# A helical minibinder on a DUF2508 family protein

The starting design was a 73-residue minibinder that laid its first two helices against the helices of its target, a DUF2508 family protein from Bacillaceae. All structures and binding outcomes here were computed, and none was measured.

Starting binder: SSSPSKEDFRAFIRAVRELAPVNPEQARREIREMLELAELKKKVAGPDERPDVVEIIRIVERAVKSVEREISQ

Target: MLFRRKGRLKREFNDKLMQQMDQVKTEWTNKKKLVERSFDPSREFIAEAKLAEAKYFFLFREAKERKISIKGR

Modelled complex:
């Protein structure tokens, strides 16, 4: 029981990581488009786009480090 | 032992701090979500990864306190 707990936790972490990557990729893509279309985007909107970008790249490198397939992302 | 991941993580923290004055509730949500992910990673981390994960958790916890103070003002 206890020794199989690490395998389950690893799958849980990988699933959570991939779920967050999917969510933030969508958010970043949408916010980037809106920033690019705005003549003078707000400070809040720019900060939101920067956050989504930084979060995405952090999660992306985490997935690569764990050798998770990121094809199609 | 994960320099690129650390660089991306620090960019995330900077972005959260930039967002906090203009959207503290979103900044709090993002930092809490990252803390949840880091805590889960700690449960699955091997001995080589664990010190870096503990450092990340400490940085995130510090950021939580900073964002909470921003909201309280």
């Amino acid at each position: 029981m206890l020794f199989r707990r690490k395998g389950r936790l690893k799958r849980e972490f990988n699933d959570k990581l991939m779920q967050q990557m999917d969510q933030v990729k969508t958010e970043w893509t949408n916010k980037k488009k809106l920033v690019e279309r705005s003549f003078d985007p707000s400070r809040e909107f720019i900060a939101e786009a920067k956050l989504a970008e930084a979060k995405y790249f952090f999660l992306f490198r985490e997935a690569k480090e764990r050798k998770i397939s990121i094809k199609g992302r | 032992s994960s320099s690129p991941s650390k660089e991306d993580f620090r960019a995330f923290i900077r972005a959260v701090r930039e967002l906090a004055p203009v959207n503290p509730e979103q900044a709090r949500r993002e930092i809490r979500e990252m803390l949840e992910l880091a805590e889960l990673k700690k449960k699955v981390a091997g001995p080589d990864e664990r010190p870096d994960v503990v450092e990340i958790i400490r940085i995130v916890e510090r950021a939580v306190k900073s964002v909470e103070r921003e909201i309280s003002q």

On binder helix 1, Phe9 rested against target Phe58, while Phe12, Ala15, Val16 and Leu19 gathered around target Leu51. On helix 2, Leu37, Leu40, Lys41 and Val44 covered target Phe13. Salt bridges bordered these nonpolar patches. Each mutant carried two swaps in the binder and was compared with the working design, the best one up to that point.

## Around target Leu51 and the binder's loop

The first mutant combined L19Y and E30D. Binder Leu19 had touched target Ala47 and Leu51, and Glu30 had met target Leu51 and Lys55. The predicted effect was strongly negative, and the binder could no longer be placed with confidence. Tyrosine may have been too bulky, but no reliable contacts remained to show it.

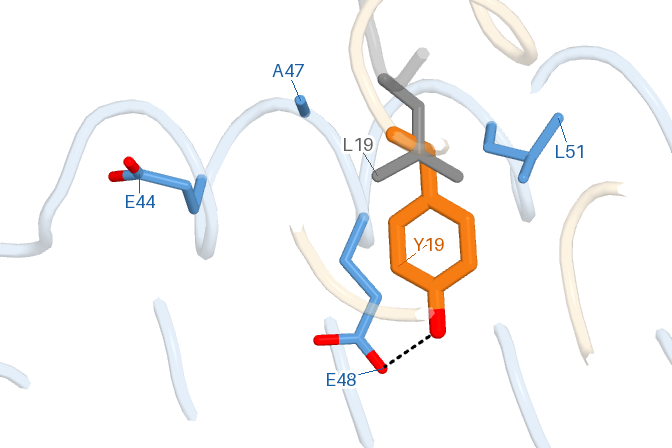
L19Y is shown near target Ala47, Glu48 and Leu51, with the old side chain gray, the new one orange and target residues blue. These views use one predicted model apiece and draw its polar contacts as dashes; the text counts only contacts that most of the models share.

N23P and L40F changed the loop's Asn23, which hydrogen-bonded to target Glu44, and Leu40, which lay against target Glu12 and Phe13. Again the predicted effect was strongly negative, leaving no trustworthy arrangement of the complex. Proline cannot donate that hydrogen bond and phenylalanine needs extra room, so either could have been responsible.

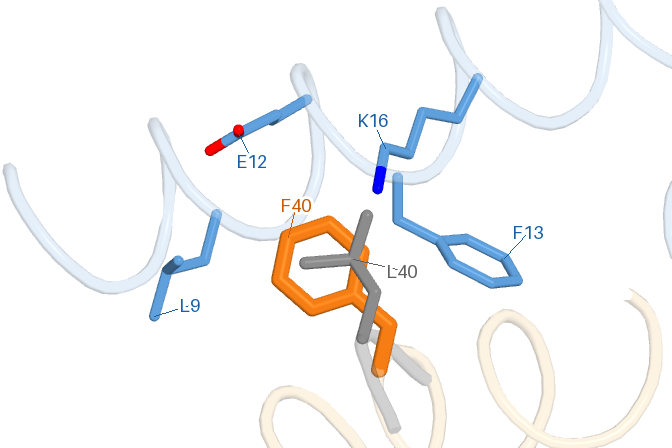
L40F is shown with target Leu9, Glu12, Phe13 and Lys16.

## Target Phe58 and the polar borders

S5G came with M34D. Binder Ser5 had only grazed the target around Arg61, while Met34 leaned on target Phe58. The predicted effect was neutral. Gly5 still grazed the surface and Asp34 still reached the ring, suggesting that neither original side chain was essential. The working design was kept.

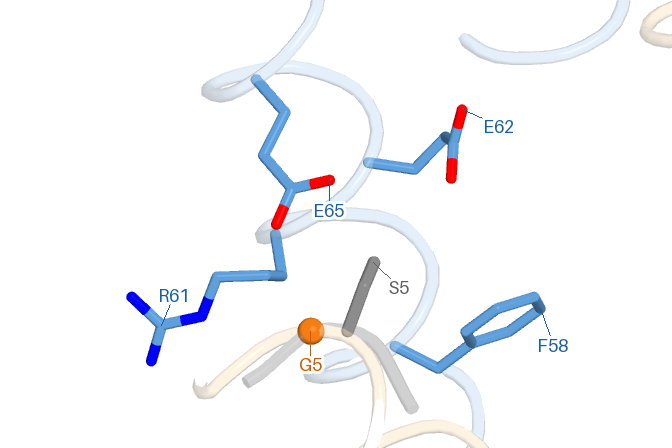
S5G appears beside target Phe58, Arg61, Glu62 and Glu65.

V22N and E36D replaced a valine nestled against target Arg43 and Glu44 and a glutamate paired with target Lys16. A large negative effect was predicted. Asn22 hardly reached the target, Asp36 made no lasting contact, and binder Asn23 lost its hold on target Glu44. Shedding contacts in two separate places probably added up.

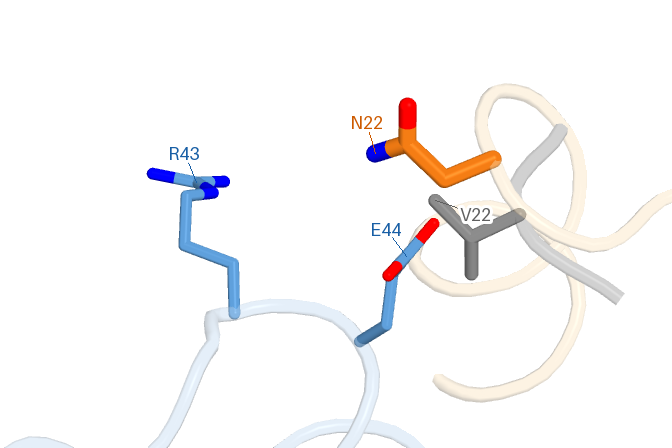
V22N is drawn with target Arg43 and Glu44.

E30N and E33Q altered two glutamates that both formed salt bridges with target Lys55, Glu33 also touching target Gln20. The predicted effect was negative. Both amides hydrogen-bonded to the lysine instead, which suggests that neutral partners were a poor substitute for negative charge here.

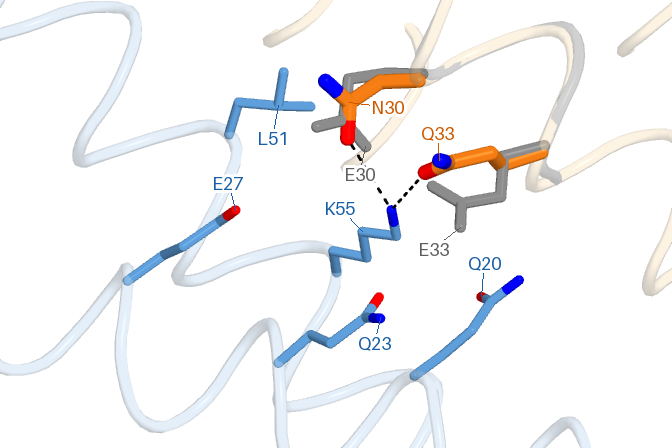
E30N and E33Q are shown among target Gln20, Glu27, Leu51 and Lys55.

## Along the two helical faces

A15P and L40P acted on both helices, where Ala15 had touched target Leu51 and Leu40 had touched target Glu12 and Phe13. The predicted effect was strongly negative, with no dependable placement of the binder. Proline lacks the backbone NH that a helix needs, so distortion was the likely cause.

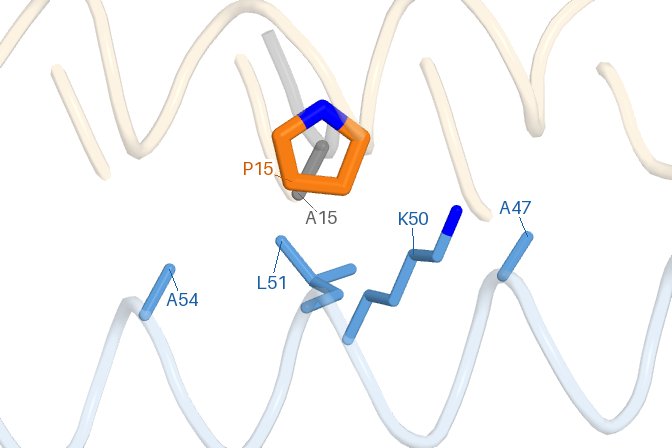
A15P is shown facing target Ala47, Lys50, Leu51 and Ala54.

The next mutant carried D8V and K43V. Binder Asp8 had lain against target Phe57 and Phe58 and paired with target Arg61, whereas Lys43 only brushed target Lys6 and Leu9. The predicted effect was negative. Val8 kept both aromatic contacts, and Val43 remained peripheral. The missing salt bridge was a plausible cost, although contacts near the binder's loop also disappeared.

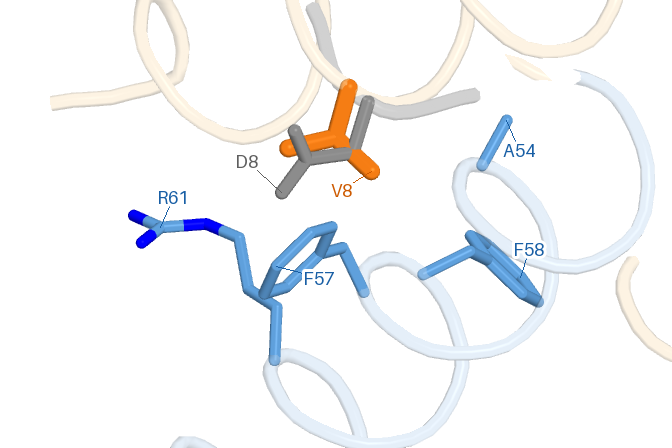
D8V appears with target Phe57, Phe58 and Arg61.

E18M and E36Q replaced the acidic partners of target Lys50 and Lys16, respectively. Here too a negative effect was predicted. Met18 settled against target Ala47 and Lys50, while Gln36 held no steady contact. The added packing apparently did not make up for two lost charge pairs.

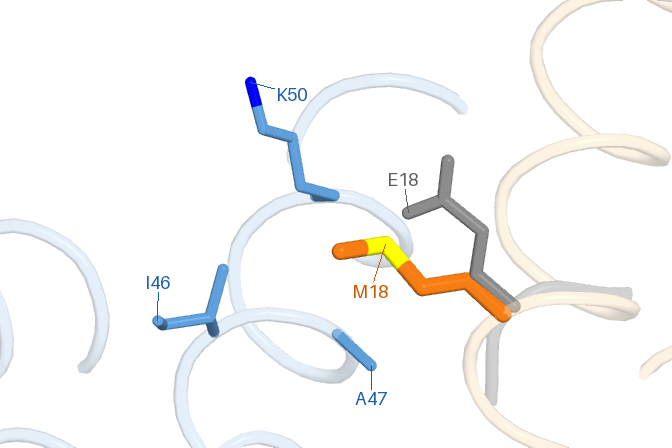
E18M is drawn beside target Ile46, Ala47 and Lys50.

E30D was then paired with V44I. Binder Glu30 had touched target Leu51 and bridged to target Lys55, close to the like charge of target Glu27. Val44 had sat against target Leu9, Lys10 and Phe13. The predicted effect was positive, and this mutant became the working design. Both new residues kept the same partners, while binder Leu19 gained a contact with target Glu48. Isoleucine's extra carbon may have filled its site better, though neither swap was tested alone. Because Asp30 was acceptable here, L19Y became the likelier culprit in the first mutant.

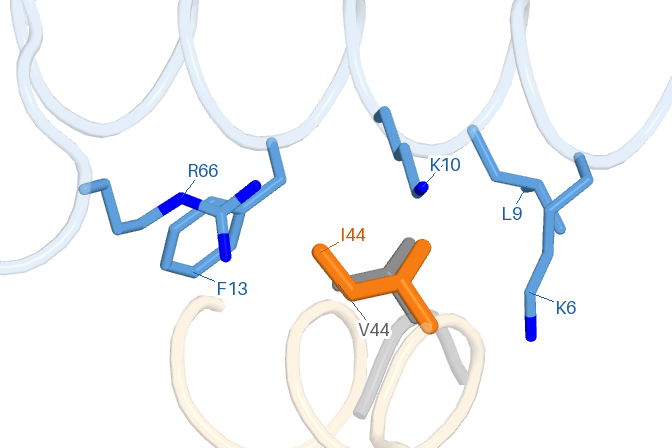
V44I is shown with target Leu9, Lys10 and Phe13.

## The binder's N-terminus and the target Phe13 patch

With Asp30 and Ile44 in place, the next swaps were P4A and A11G. Binder Pro4 had rested on target Arg61, and Ala11 had just skimmed target Ala54. The predicted effect was strongly negative. Neither new residue kept a stable contact, and binder Leu37 shifted from target Leu17 to Gln20. Flexible glycine may have weakened helix 1, though the contacts alone did not explain so large a loss.

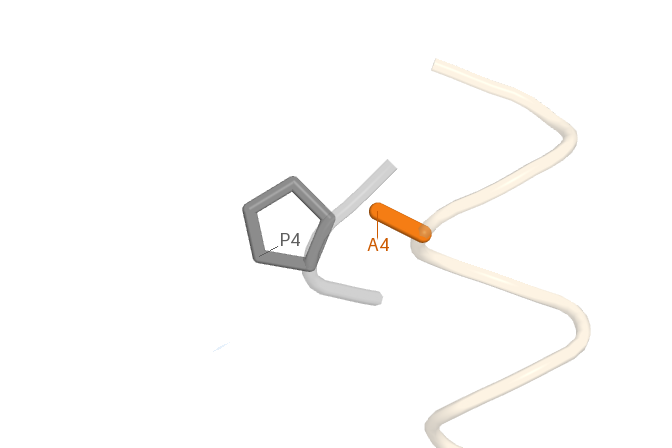
P4A is shown with the old binder overlaid on the new pose and no target residue near enough to draw.

L19R and L37N exchanged two leucines, the first then touching target Ala47 and Glu48, the second target Phe13, Lys16 and Leu17. The predicted effect was negative. Arg19 lay against target Ala47 and Leu51. Asn37 kept target Phe13 and hydrogen-bonded to target Gln20, but gave up its other packing. A small polar residue probably covered this patch less well, and the arginine may have shared the blame.

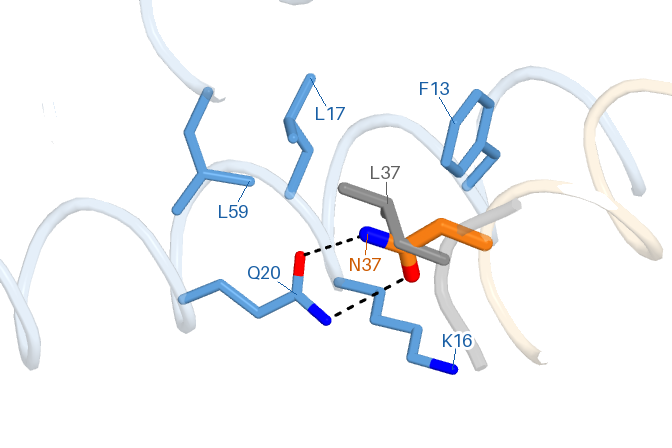
L37N appears among target Phe13, Lys16, Leu17 and Gln20.

S5D and K41R changed Ser5, loosely touching target Phe58, Arg61 and Glu65, and Lys41, which lay on target Phe13 and paired with target Glu62. A negative effect was predicted. Asp5 sat near target Glu62 and Glu65, while Arg41 kept its salt bridge but approached target Arg66. Repulsion between like charges at either site could account for the result.

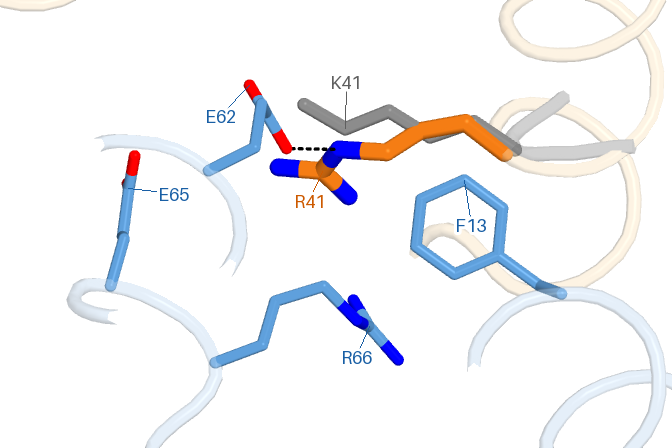
K41R is drawn with target Phe13, Glu62, Glu65 and Arg66.

S5L and F9L changed that same lightly engaged serine and the phenylalanine resting on target Phe58. The predicted effect was positive, so both swaps joined the working design. Binder Leu5 fitted against target Phe58, Arg61, Glu62 and Glu65, binder Leu9 kept the ring contact, and binder Phe12 gained target Ala54. Charged side chains have nonpolar stems, and Leu5 probably used them without adding a repelling charge. The smaller residue at position 9 may also have helped.

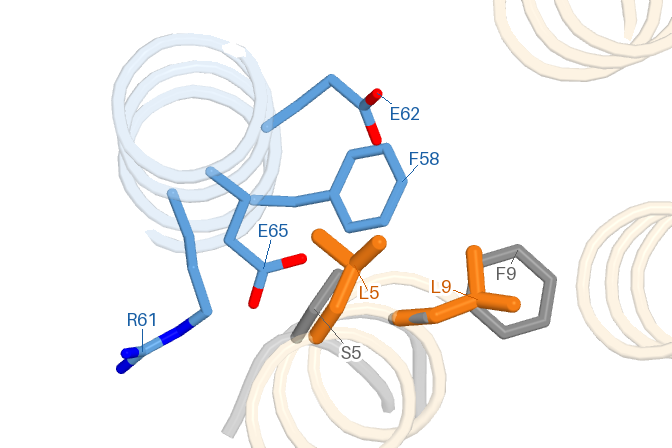
S5L and F9L are shown against target Phe58, Arg61, Glu62 and Glu65.

## The target helix from Lys50 to Glu62

L9I and E36K altered binder Leu9, on target Phe58, and Glu36, the partner of target Lys16. The predicted effect was strongly negative. Ile9 still touched the ring, but binder Leu5 lost target Arg61 and Glu62, and Lys36 found no steady partner. Isoleucine's branching near the backbone may have disturbed the packing, and the reversed charge may have added to the cost.

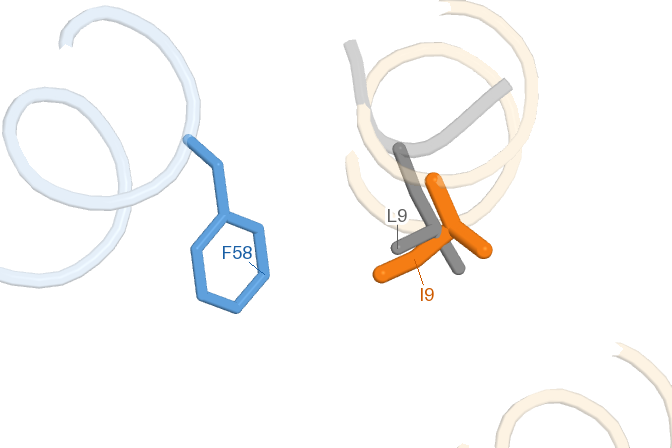
L9I is shown next to target Phe58.

P4A returned alongside M34I, at positions touching target Arg61 and Phe58, respectively. The predicted effect was essentially nil, and neither swap was kept. Ala4 retained its contact, and Ile34 spread across target Lys55, Phe58 and Leu59 without evident benefit. This cast suspicion on A11G in the earlier P4A mutant, although the working design had since changed.

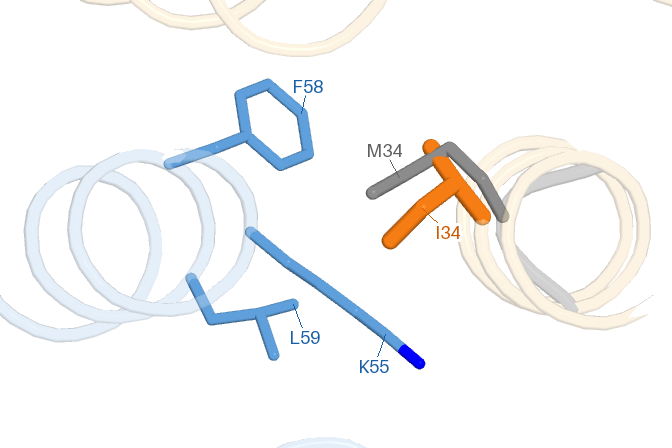
M34I appears with target Lys55, Phe58 and Leu59.

P21K and A38Q replaced two residues with no lasting target contact. The predicted effect was neutral, so the working design stood. Lys21 merely brushed target Arg43, as Gln38 did target Phe58 and Glu62. Binder Glu36 lost its bridge to target Lys16, hinting that this pair alone did not explain the earlier losses.

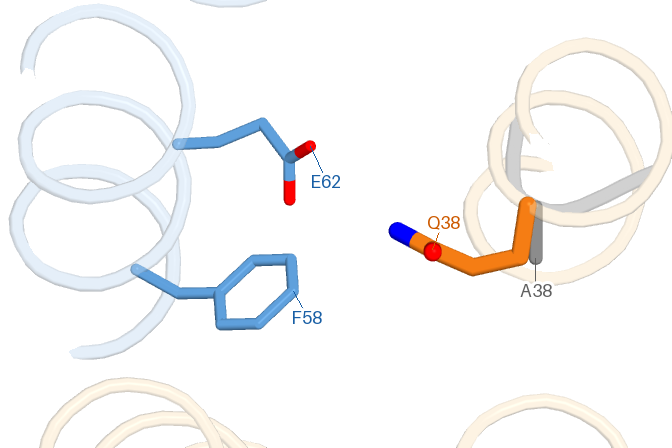
A38Q is drawn near target Phe58 and Glu62.

A11F and A15N enlarged two alanines, one skimming target Ala54 and the other touching target Leu51. Little change was predicted, and the swaps were dropped. Phe11 rested on target Ala54, and Asn15 reached target Lys50, Leu51 and Ala54. The cost of partly burying a polar amide may have offset the extra contact.

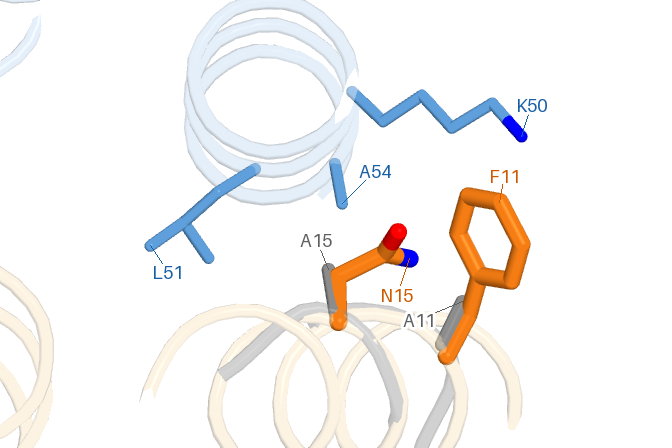
A11F and A15N are shown with target Lys50, Leu51 and Ala54.

L9Y and F12R changed binder Leu9, on target Phe58, and Phe12, which covered target Leu51, Ala54 and Lys55. The predicted effect was strongly negative. Tyr9 kept the ring contact, and Arg12 touched target Phe58 and the like-charged Lys55, while binder Leu5 and Met34 both lost the ring. Repulsion and crowding were both plausible causes.

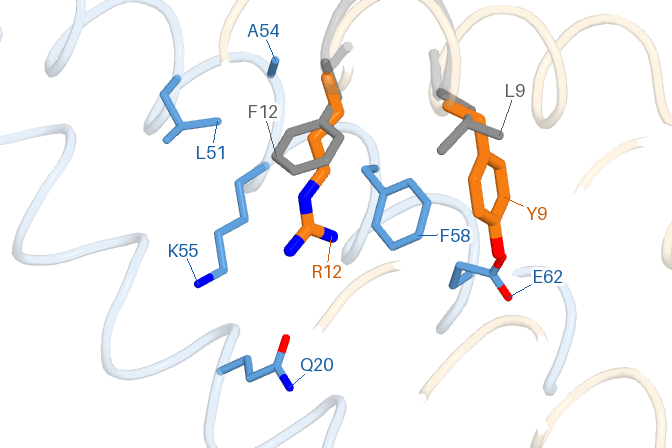
L9Y and F12R appear among target Leu51, Ala54, Lys55 and Phe58.

## The whole interface

The best design carried S5L, F9L, E30D and V44I, and their combined predicted effect relative to the start was strongly positive.

Final binder: SSSPLKEDLRAFIRAVRELAPVNPEQARRDIREMLELAELKKKIAGPDERPDVVEIIRIVERAVKSVEREISQ

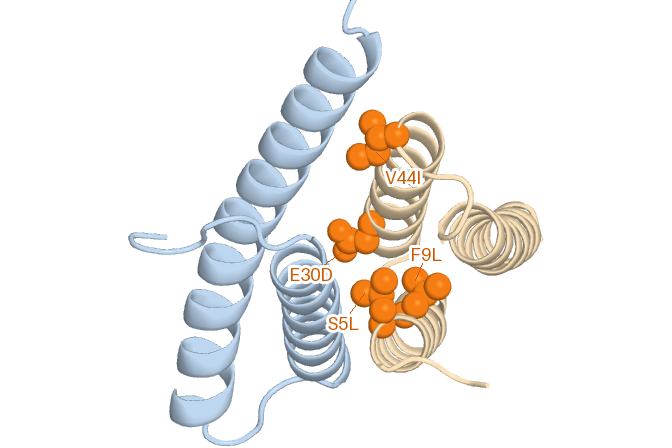
The final complex is shown with the target pale blue, the binder pale orange and the side chains changed by S5L, F9L, E30D and V44I as orange spheres.

The predictions favored nonpolar cover over three target patches. Binder Leu5 and Leu9 served target Phe58. Binder Phe12, Ala15, Val16 and Leu19 surrounded target Leu51, and binder Leu37, Leu40 and Ile44 covered target Phe13. Around these patches they favored complementary charges: binder Asp8 for target Arg61, acids at binder positions 30 and 33 for target Lys55, and binder Lys41 for target Glu62. Keeping binder Val22 and Asn23 against target Glu44 also seemed useful, while the case for binder Glu36 was less certain. Binder positions 21, 34 and 38 tolerated the swaps tried.

Because swaps came in pairs, each preference remained an inference. Taken together, the predictions argued against proline or glycine in the middle of the contacting helices, like charges facing each other, and polar or much bulkier replacements for the leucines and phenylalanine on the nonpolar patches.